The starting design is a nanobody directed at a DUF7336 domain-containing protein from Gilliamella. No assay has been performed, so every structure and every effect on binding described here is a model's prediction.

Target sequence: MQKIYYLYHVRYEDTDDEDVKVIGIYSSRKQAKLAIERMKKKPGFIDFPDDFQIIQDVINREGWLEGFVTC

Starting nanobody: QVQLVESGGGSAQPGGSLRLSCAVSGSFIPHVPMGWFRQAPGKQRELVARISALSNTTNYADSVKGRFTISRDNGWNTVYLQSNSLKPEDSAVYYCNVQISYFDSPGPYDYWGQGTQVTVSS

Backbone model:
Amino acid sequence: MQKIYYLYHVRYEDTDDEDVKVIGIYSSRKQAKLAIERMKKKPGFIDFPDDFQIIQDVINREGWLEGFVTC
Amino acid sequence: QVQLVESGGGSAQPGGSLRLSCAVSGSFIPHVPMGWFRQAPGKQRELVARISALSNTTNYADSVKGRFTISRDNGWNTVYLQSNSLKPEDSAVYYCNVQISYFDSPGPYDYWGQGTQVTVSS
């Protein structure tokens, strides 16, 4: 199985004002962590450097979005 | 493009139940906020239920709390609304929503389905 890593920045989690920003998709946790270091210096993130989340997933799994890309 | 297809609507008696489904296709972005909205004739579209992007935490409009349950499948591509103890005031077109926000774009982008009619007889 090939692993992929989604990176998000999440403010006000679980409230009506939840703000989830998609940062990117990376081939390793190390690459996602390097992206955090770049992103936390940018306007909009510099005041919230601890709100990044990395979520590991696998590709080519049945029932995942890959099965819907041909639409 | 993200495509959303609702199903499961129809007619019910007061106190009855319907289960709505929304299949999301055409996207590689799992872990996004999803929700159900509804619009009755002459009214504005209103939030019914929402499920958070990452933790599957749920939130409900007061008018449906305790009666409706939102859930999402393990594949993150289908969201459900179990609608119990239906009342005539629940009659509306129900819309599935996915909200995607990217760090480098004006956002968020909202994607909507075509809607599915729920009619609860009086």

Residues are numbered sequentially along each chain, not by an antibody scheme. All three binding loops meet the target. In CDR1, Ile29, Pro30 and His31 cover the target's strand residues Tyr6, Tyr8, Val22 and Ile55. In CDR2, Ala53 and Leu54 lie on the same sheet, while Ser52, Ser55, Thr57 and Asn59 hydrogen-bond to a target loop bearing Asp14 and Asp16. CDR3 pairs backbone to backbone with the target's Val22 through Ser101 and Phe103.

Each trial swaps binder residues in the baseline, the best design up to that point.

## Trial 1: Thr57Asn

The binder's Thr57 rests against the target's Asp14 and hydrogen-bonds to it. Thr57Asn yields a binder predicted to grip about as firmly as the baseline. Asparagine keeps both interactions, so one small polar group seems to substitute for another. Thr57 stays.

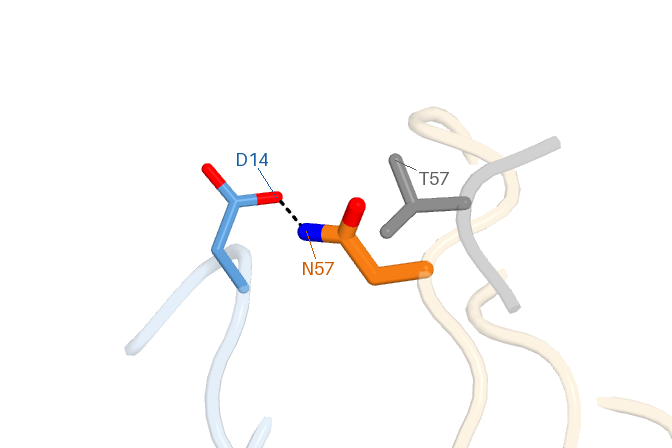
Thr57Asn beside the target's Asp14, with the old side chain gray, the new one orange and target residues blue. These views use one predicted model apiece and draw its polar contacts as dashes; the text counts only contacts that most of the models share.

## Trial 2: Ala53Lys

Ala53 touches the target's Val20 and makes a backbone hydrogen bond to Glu18. In terms of predicted binding, Ala53Lys is on par with the baseline and is not kept. Lysine loses both contacts and only grazes the target's Asp57. Its neighbours may compensate, as the binder's Ser52 now bonds to Glu18 and Leu54 reaches Val20.

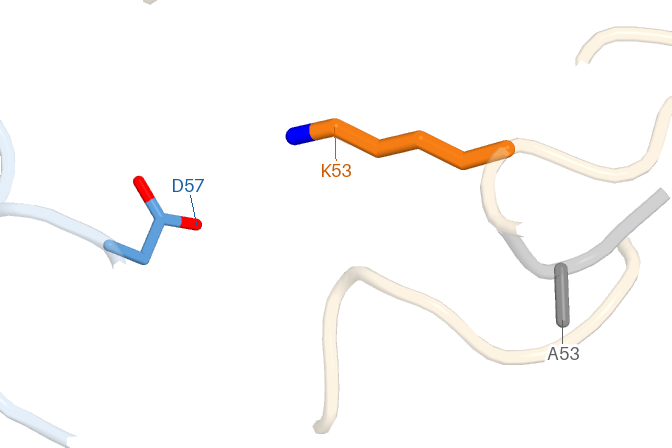
Ala53Lys and the target's Asp57, with the old binder laid onto the new pose.

## Trial 3: His31Ile, Asn59Val and Phe103Ile

His31 lies against the target's Tyr6, Tyr8 and Ile55, and Asn59 bonds to Asp16. Phe103 pairs with the backbone of Val22 and sets its ring against Ile23, Met39 and Phe45. The three swaps are flagged for a large predicted loss of affinity and dropped. No reliable pose emerges, and with every loop altered, no single swap can be blamed.

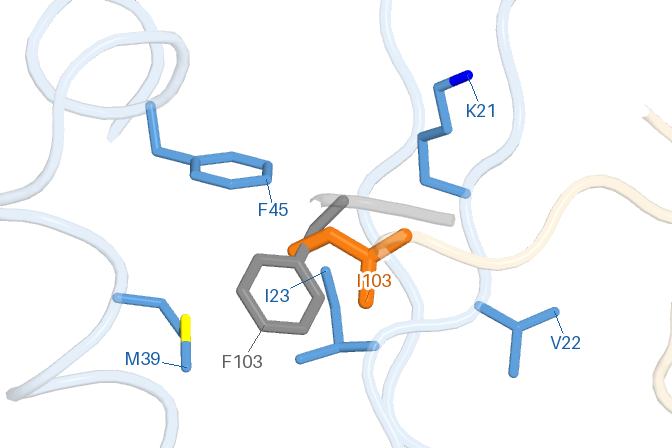
Phe103Ile with the target's Lys21, Val22, Ile23, Met39 and Phe45.

## Trial 4: Arg50Thr

Arg50, in CDR2, only brushes the target's Asp16 and Glu18. When threonine takes its place, predicted affinity holds, and the baseline stands. Thr50 makes no lasting contact, which suggests that the arginine gains little from the acidic groups nearby.

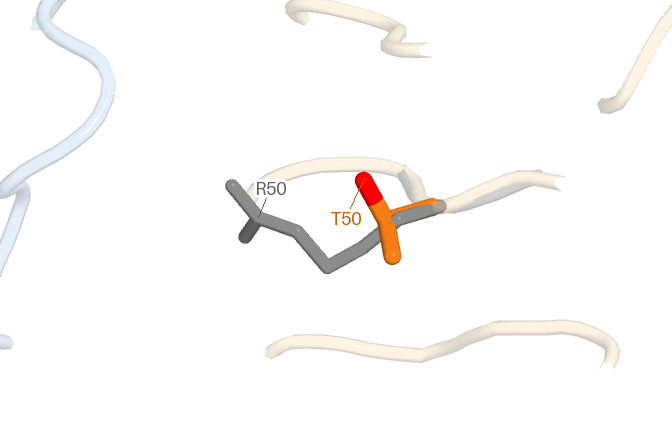
Arg50Thr, with the old binder laid onto the new pose and no target residue close enough to be drawn.

## Trial 5: Arg50Val

The same arginine at the edge of the acidic loop now becomes valine. As modelled, this binder performs like the baseline and is not adopted. Valine also stays clear of the target, so neither charge nor polarity appears necessary here.

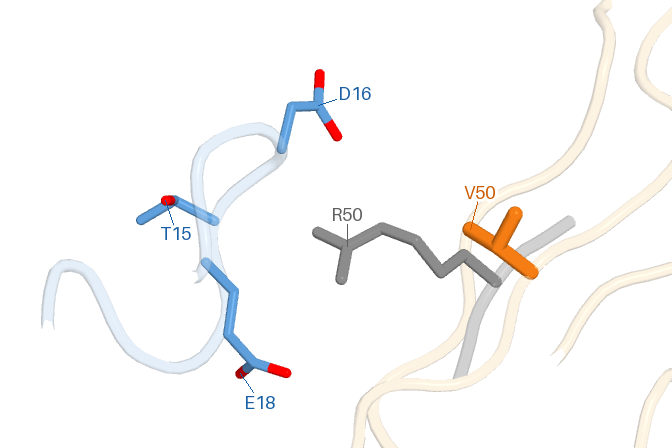
Arg50Val with the target's Thr15, Asp16 and Glu18.

## Trial 6: Thr57Ile

Thr57Ile replaces the hydroxyl that bonds to the target's Asp14 with hydrocarbon. Predicted binding improves, and this design becomes the baseline. The pose shifts, with Ile57 lying against both Asp14 and Thr15, and the binder's Ile29 reaching the target's Tyr8. Ser52 lets go of Asp14. Broader nonpolar contact with the loop probably outweighs the lost hydrogen bonds, which must compete with water in any case.

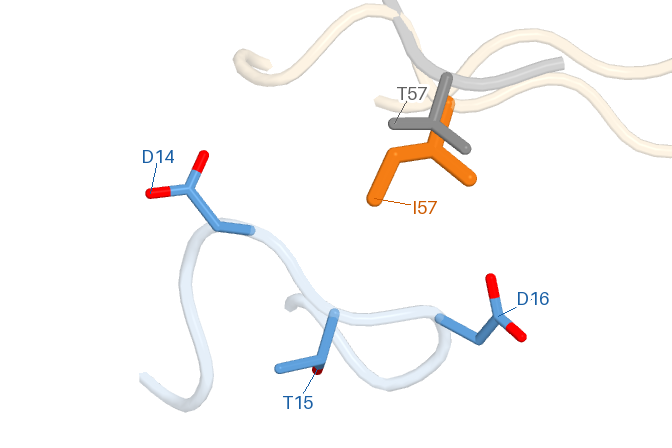
Thr57Ile with the target's Asp14, Thr15 and Asp16, the old binder laid onto the new pose.

## Trial 7: Phe103Asp

Phe103Asp puts a short, charged side chain where the ring meets the target's Ile23, Met39 and Phe45. The resulting binder is predicted to grip far less firmly, and the swap is discarded. No dependable pose is found. A carboxylate is costly to strip of water, and this hydrophobic patch presumably offers nothing in return.

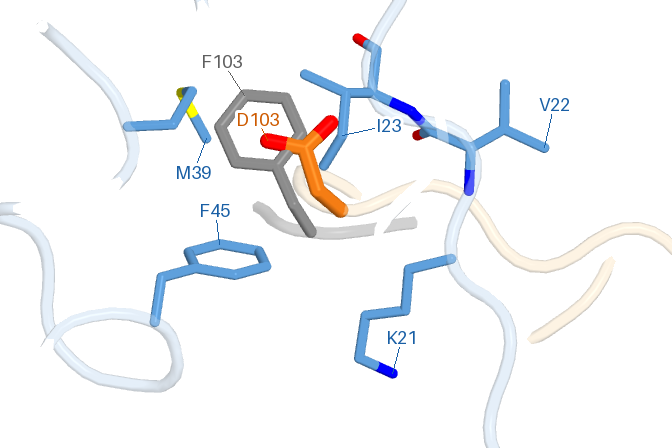
Phe103Asp with the target's Lys21, Val22, Ile23, Met39 and Phe45.

## Trial 8: Ala53Leu, Ile57Phe and Phe103Leu

Ala53 contacts the target's Glu18 and Val20, Ile57 covers Asp14 and Thr15, and Phe103 occupies the hydrophobic patch. For predicted binding, the trio is level with the baseline and is not carried forward. In a shifted pose, Leu53 adds contact with the target's Tyr8 and Val10, while Phe57 and Leu103 keep their predecessors' partners. The binder's Ser55, however, loses a bond to Asp14. Gains and losses may cancel, so leucine at 103 is shown to be tolerable only in this company.

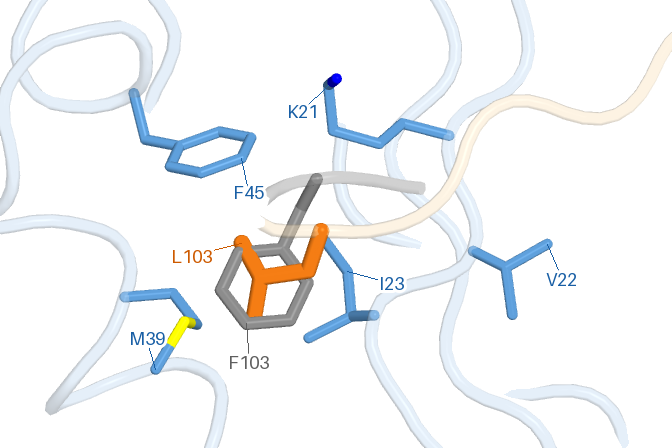
Phe103Leu with the target's Lys21, Val22, Ile23, Met39 and Phe45.

## Trial 9: Phe28Ser, Ser101Gln and Phe103Val

Phe28 has no regular partner, Ser101 touches the target's Lys21, and both Ser101 and Phe103 pair with Val22. The combination signals a steep fall in predicted affinity and is set aside. It gives no trustworthy pose. Valine may be too short for the hydrophobic patch, but the trial does not isolate it.

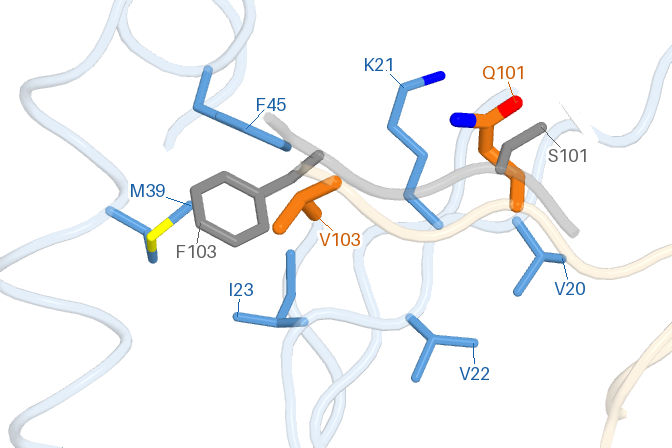
Phe103Val and Ser101Gln with the target's Val20, Lys21, Val22, Ile23, Met39 and Phe45.

## Trial 10: Phe103Tyr

Phe103Tyr adds a hydroxyl to the ring that faces the target's Ile23, Met39 and Phe45. With tyrosine in place, computed affinity stays about level, and Phe103 remains. All three contacts and the pairing with Val22 survive, so the patch apparently accepts a ring with a polar tip.

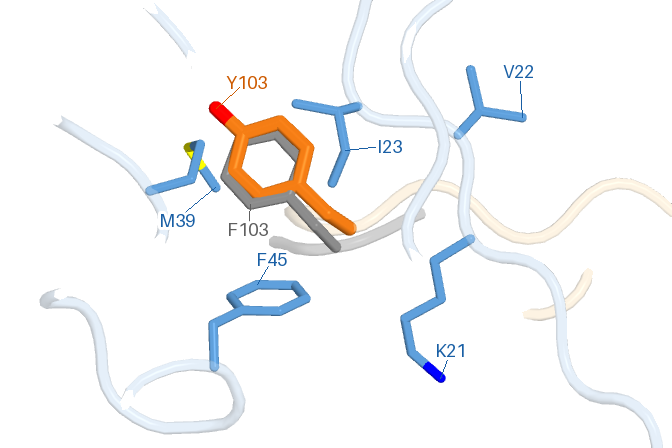
Phe103Tyr with the target's Lys21, Val22, Ile23, Met39 and Phe45.

## Trial 11: Ser101Gln

Ser101, which touches the target's Lys21 and pairs with Val22, is now swapped alone. The binder is predicted to match the baseline, which is retained. Glutamine loses Lys21 but keeps the backbone bond, probably the more important interaction. The loss in trial 9 therefore points toward the other swaps or the combination.

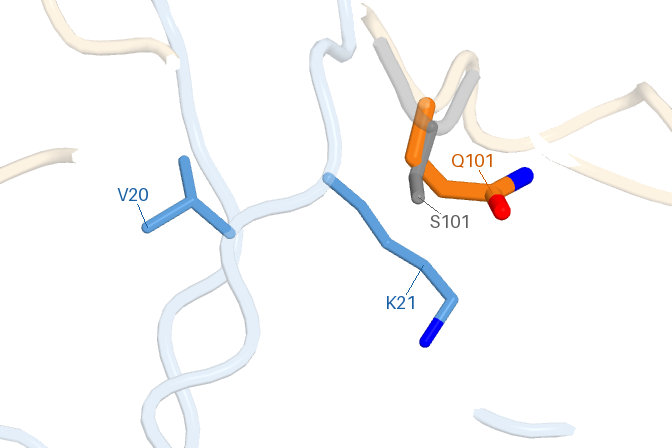
Ser101Gln with the target's Val20 and Lys21.

## Trial 12: Gly26Ala, Ser52Val and Ala53Tyr

Gly26 makes no persistent contact, Ser52 skims the target's Glu18, and Ala53 meets Glu18 and Val20. Modelled binding deteriorates sharply, and none of the swaps is kept. The pose moves: Val52 leans on Glu18, Ala26 and Tyr53 find no stable partner, and Ser55 loses a bond to the target's Asp14. Tyrosine may be too bulky where lysine and leucine were accommodated, although its effect cannot be separated from the others.

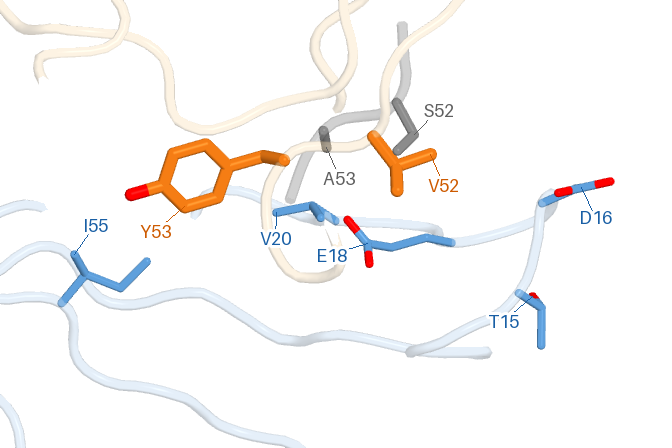
Ala53Tyr and Ser52Val with the target's Thr15, Asp16, Glu18, Val20 and Ile55.

## Trial 13: Phe103Met

Phe103Met offers the target's Ile23, Met39 and Phe45 a flexible chain in place of a ring. This binder is expected to hold the target less firmly than the baseline and is rejected. Methionine reaches the same partners, but the pose shifts and the binder's Tyr102 leaves the target's Val22. A flexible side chain may brace CDR3 less well.

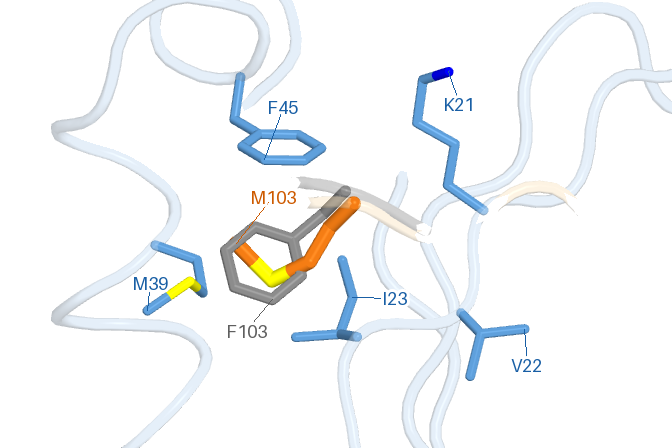
Phe103Met with the target's Lys21, Val22, Ile23, Met39 and Phe45.

## Trial 14: Leu54Met

In the baseline, Leu54 sits on the target's Val10 and Val20, with a backbone bond to Glu18. Leu54Met is comparable in predicted binding, so leucine stays. Methionine extends to Tyr8 and Ile55 as well, but the binder's His31 loses its hydrogen bond to Tyr8. The wider reach may simply be offset by such losses.

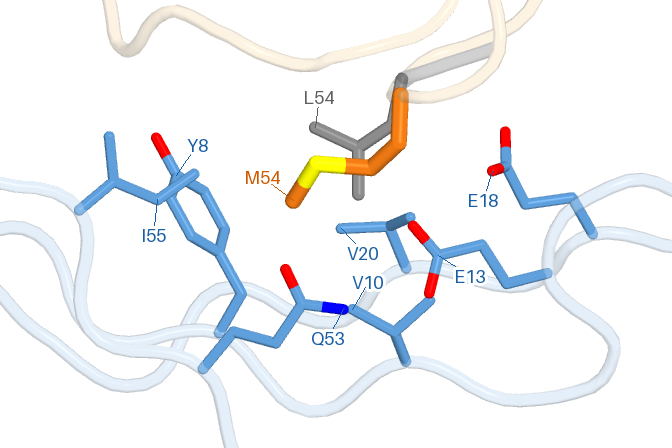
Leu54Met with the target's Tyr8, Val10, Glu13, Glu18, Val20, Gln53 and Ile55.

## Trial 15: Ser55Ile

Ser55 hydrogen-bonds to the target's Asp14, including its backbone, and to Glu18. Ser55Ile is marked by a large predicted drop in affinity and goes no further. No convincing pose is obtained. The small hydroxyl likely ties the acidic loop to CDR2, whereas isoleucine would crowd the carboxylates without offering a side-chain bond.

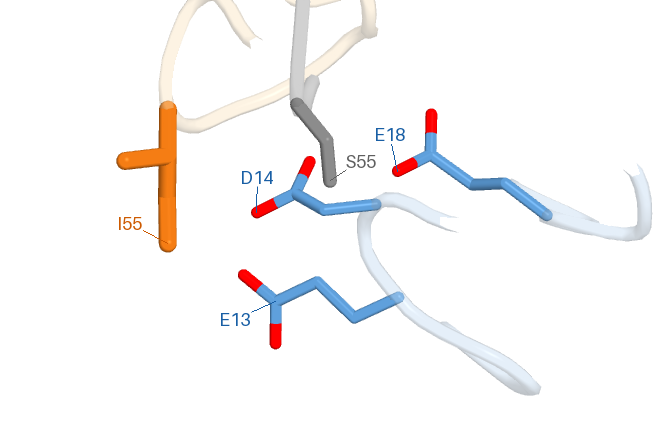
Ser55Ile with the target's Glu13, Asp14 and Glu18.

## Trial 16: Asn59Arg

Asn59 makes only glancing contact with the target's Asp16 in the baseline. When arginine is introduced, predicted affinity is essentially unchanged, and Asn59 is retained. The pose shifts, yet Arg59 remains just as marginal to Asp16. Opposite charges evidently do not guarantee a salt bridge.

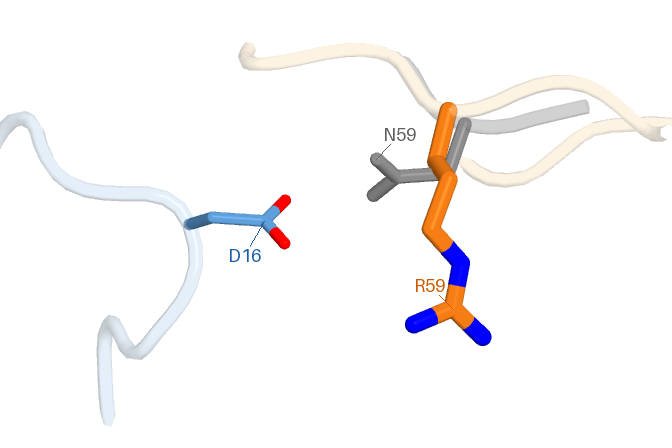
Asn59Arg with the target's Asp16.

## Trial 17: Phe103Ile

Phe103Ile is now tested alone against the target's Ile23, Met39 and Phe45. The binder is computed to fall far short of the baseline, and the swap is abandoned. The pose shifts but the partners are unchanged, so the contacts do not explain the loss. Branching next to the backbone may fit poorly, which would agree with trials 3 and 9 and with the tolerance of leucine in trial 8.

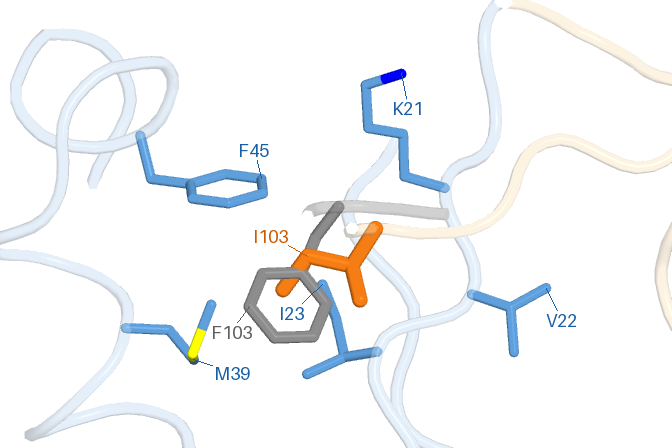
Phe103Ile with the target's Lys21, Val22, Ile23, Met39 and Phe45.

## Trial 18: Ser52Thr

Ser52Thr adds a methyl group to a residue that scarcely reaches the target's Glu18. Predicted binding strengthens, and the swap joins Ile57 in the baseline. Thr52 settles against Glu18, and in the adjusted pose Ile57 also meets the target's Asp16. Threonine may fill a small gap while staying polar. Valine made the same Glu18 contact in trial 12, but its accompanying swaps prevent a direct comparison.

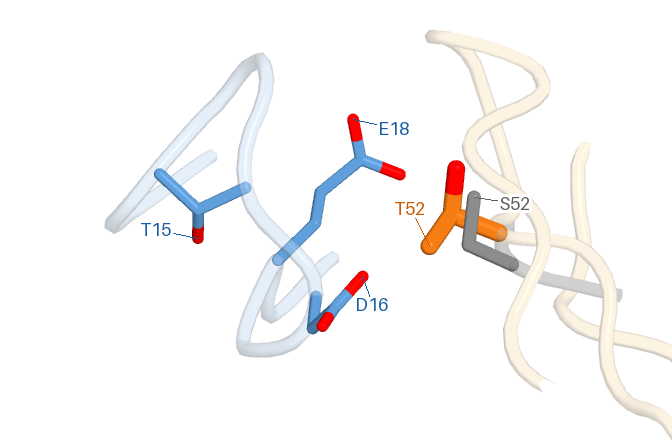
Ser52Thr with the target's Thr15, Asp16 and Glu18.

## Trial 19: Ser101Lys, Phe103Tyr and Tyr109Gln

Ser101 touches the target's Lys21, Phe103 fills the hydrophobic patch, and both pair with Val22. Tyr109 has no consistent partner. Together the swaps yield a binder predicted to grip more firmly than the baseline, and all are kept. Lys101 adds a salt bridge to the target's Asp19, Tyr103 adds packing against Val22, and Gln109 stays off the interface. The salt bridge is a plausible cause, since tyrosine alone was neutral on an earlier baseline, but no variant isolates it.

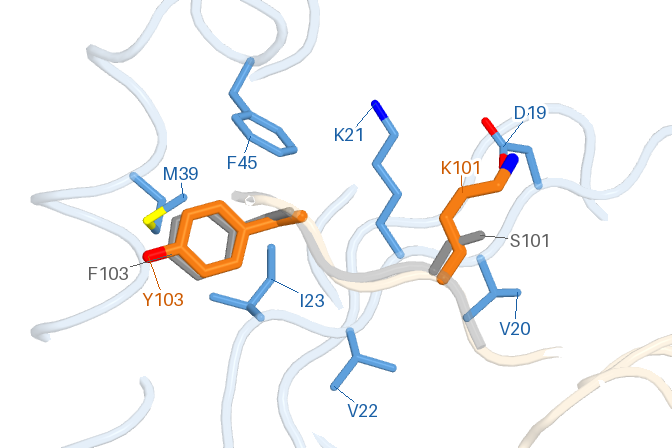
Phe103Tyr and Ser101Lys with the target's Asp19, Val20, Lys21, Val22, Ile23, Met39 and Phe45.

## The final design

The best design overall carries Ser52Thr, Thr57Ile, Ser101Lys, Phe103Tyr and Tyr109Gln. It is predicted to bind far better than the starting nanobody, although its modelled interface is only moderately certain.

Final nanobody: QVQLVESGGGSAQPGGSLRLSCAVSGSFIPHVPMGWFRQAPGKQRELVARITALSNITNYADSVKGRFTISRDNGWNTVYLQSNSLKPEDSAVYYCNVQIKYYDSPGPQDYWGQGTQVTVSS

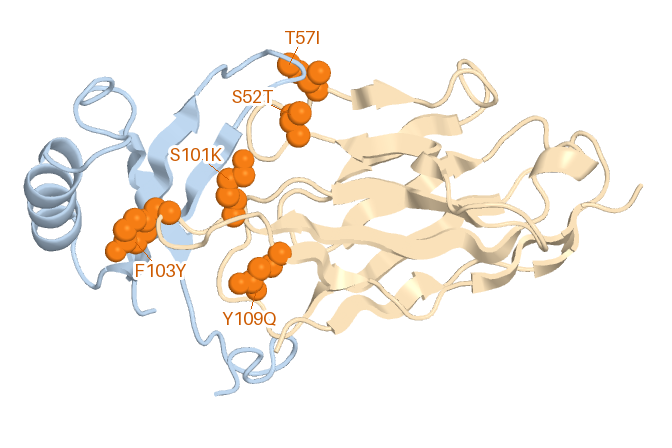
The whole final complex, with the target pale blue, the binder pale orange and side chains that differ from the start as orange spheres.

## What the target asks of a binder

In CDR3, the predictions favor backbone pairing with the target's Val22 and an aromatic ring at binder position 103, against Ile23, Met39 and Phe45. Phenylalanine and tyrosine both serve, and leucine passes in one combination. Methionine is disfavored, isoleucine and aspartate strongly so, and valine is suspect. Lysine at 101, within reach of the target's Asp19, belongs to the best combination.

Along the target's acidic loop, the predictions favor serine at binder position 55 for hydrogen bonding, threonine at 52 against Glu18, and isoleucine at 57 across Asp14 and Thr15. Hydrophobic bulk thus helps at 57 but is best avoided at 55. Positive charge at 50, 53 or 59 brings no evident benefit.

Over the target's sheet, the modelled interface rests on the binder's Ile29, Pro30 and His31, none tested singly, and on leucine or methionine at 54 against Val10 and Val20. Alanine suffices at 53, where tyrosine is best treated with caution.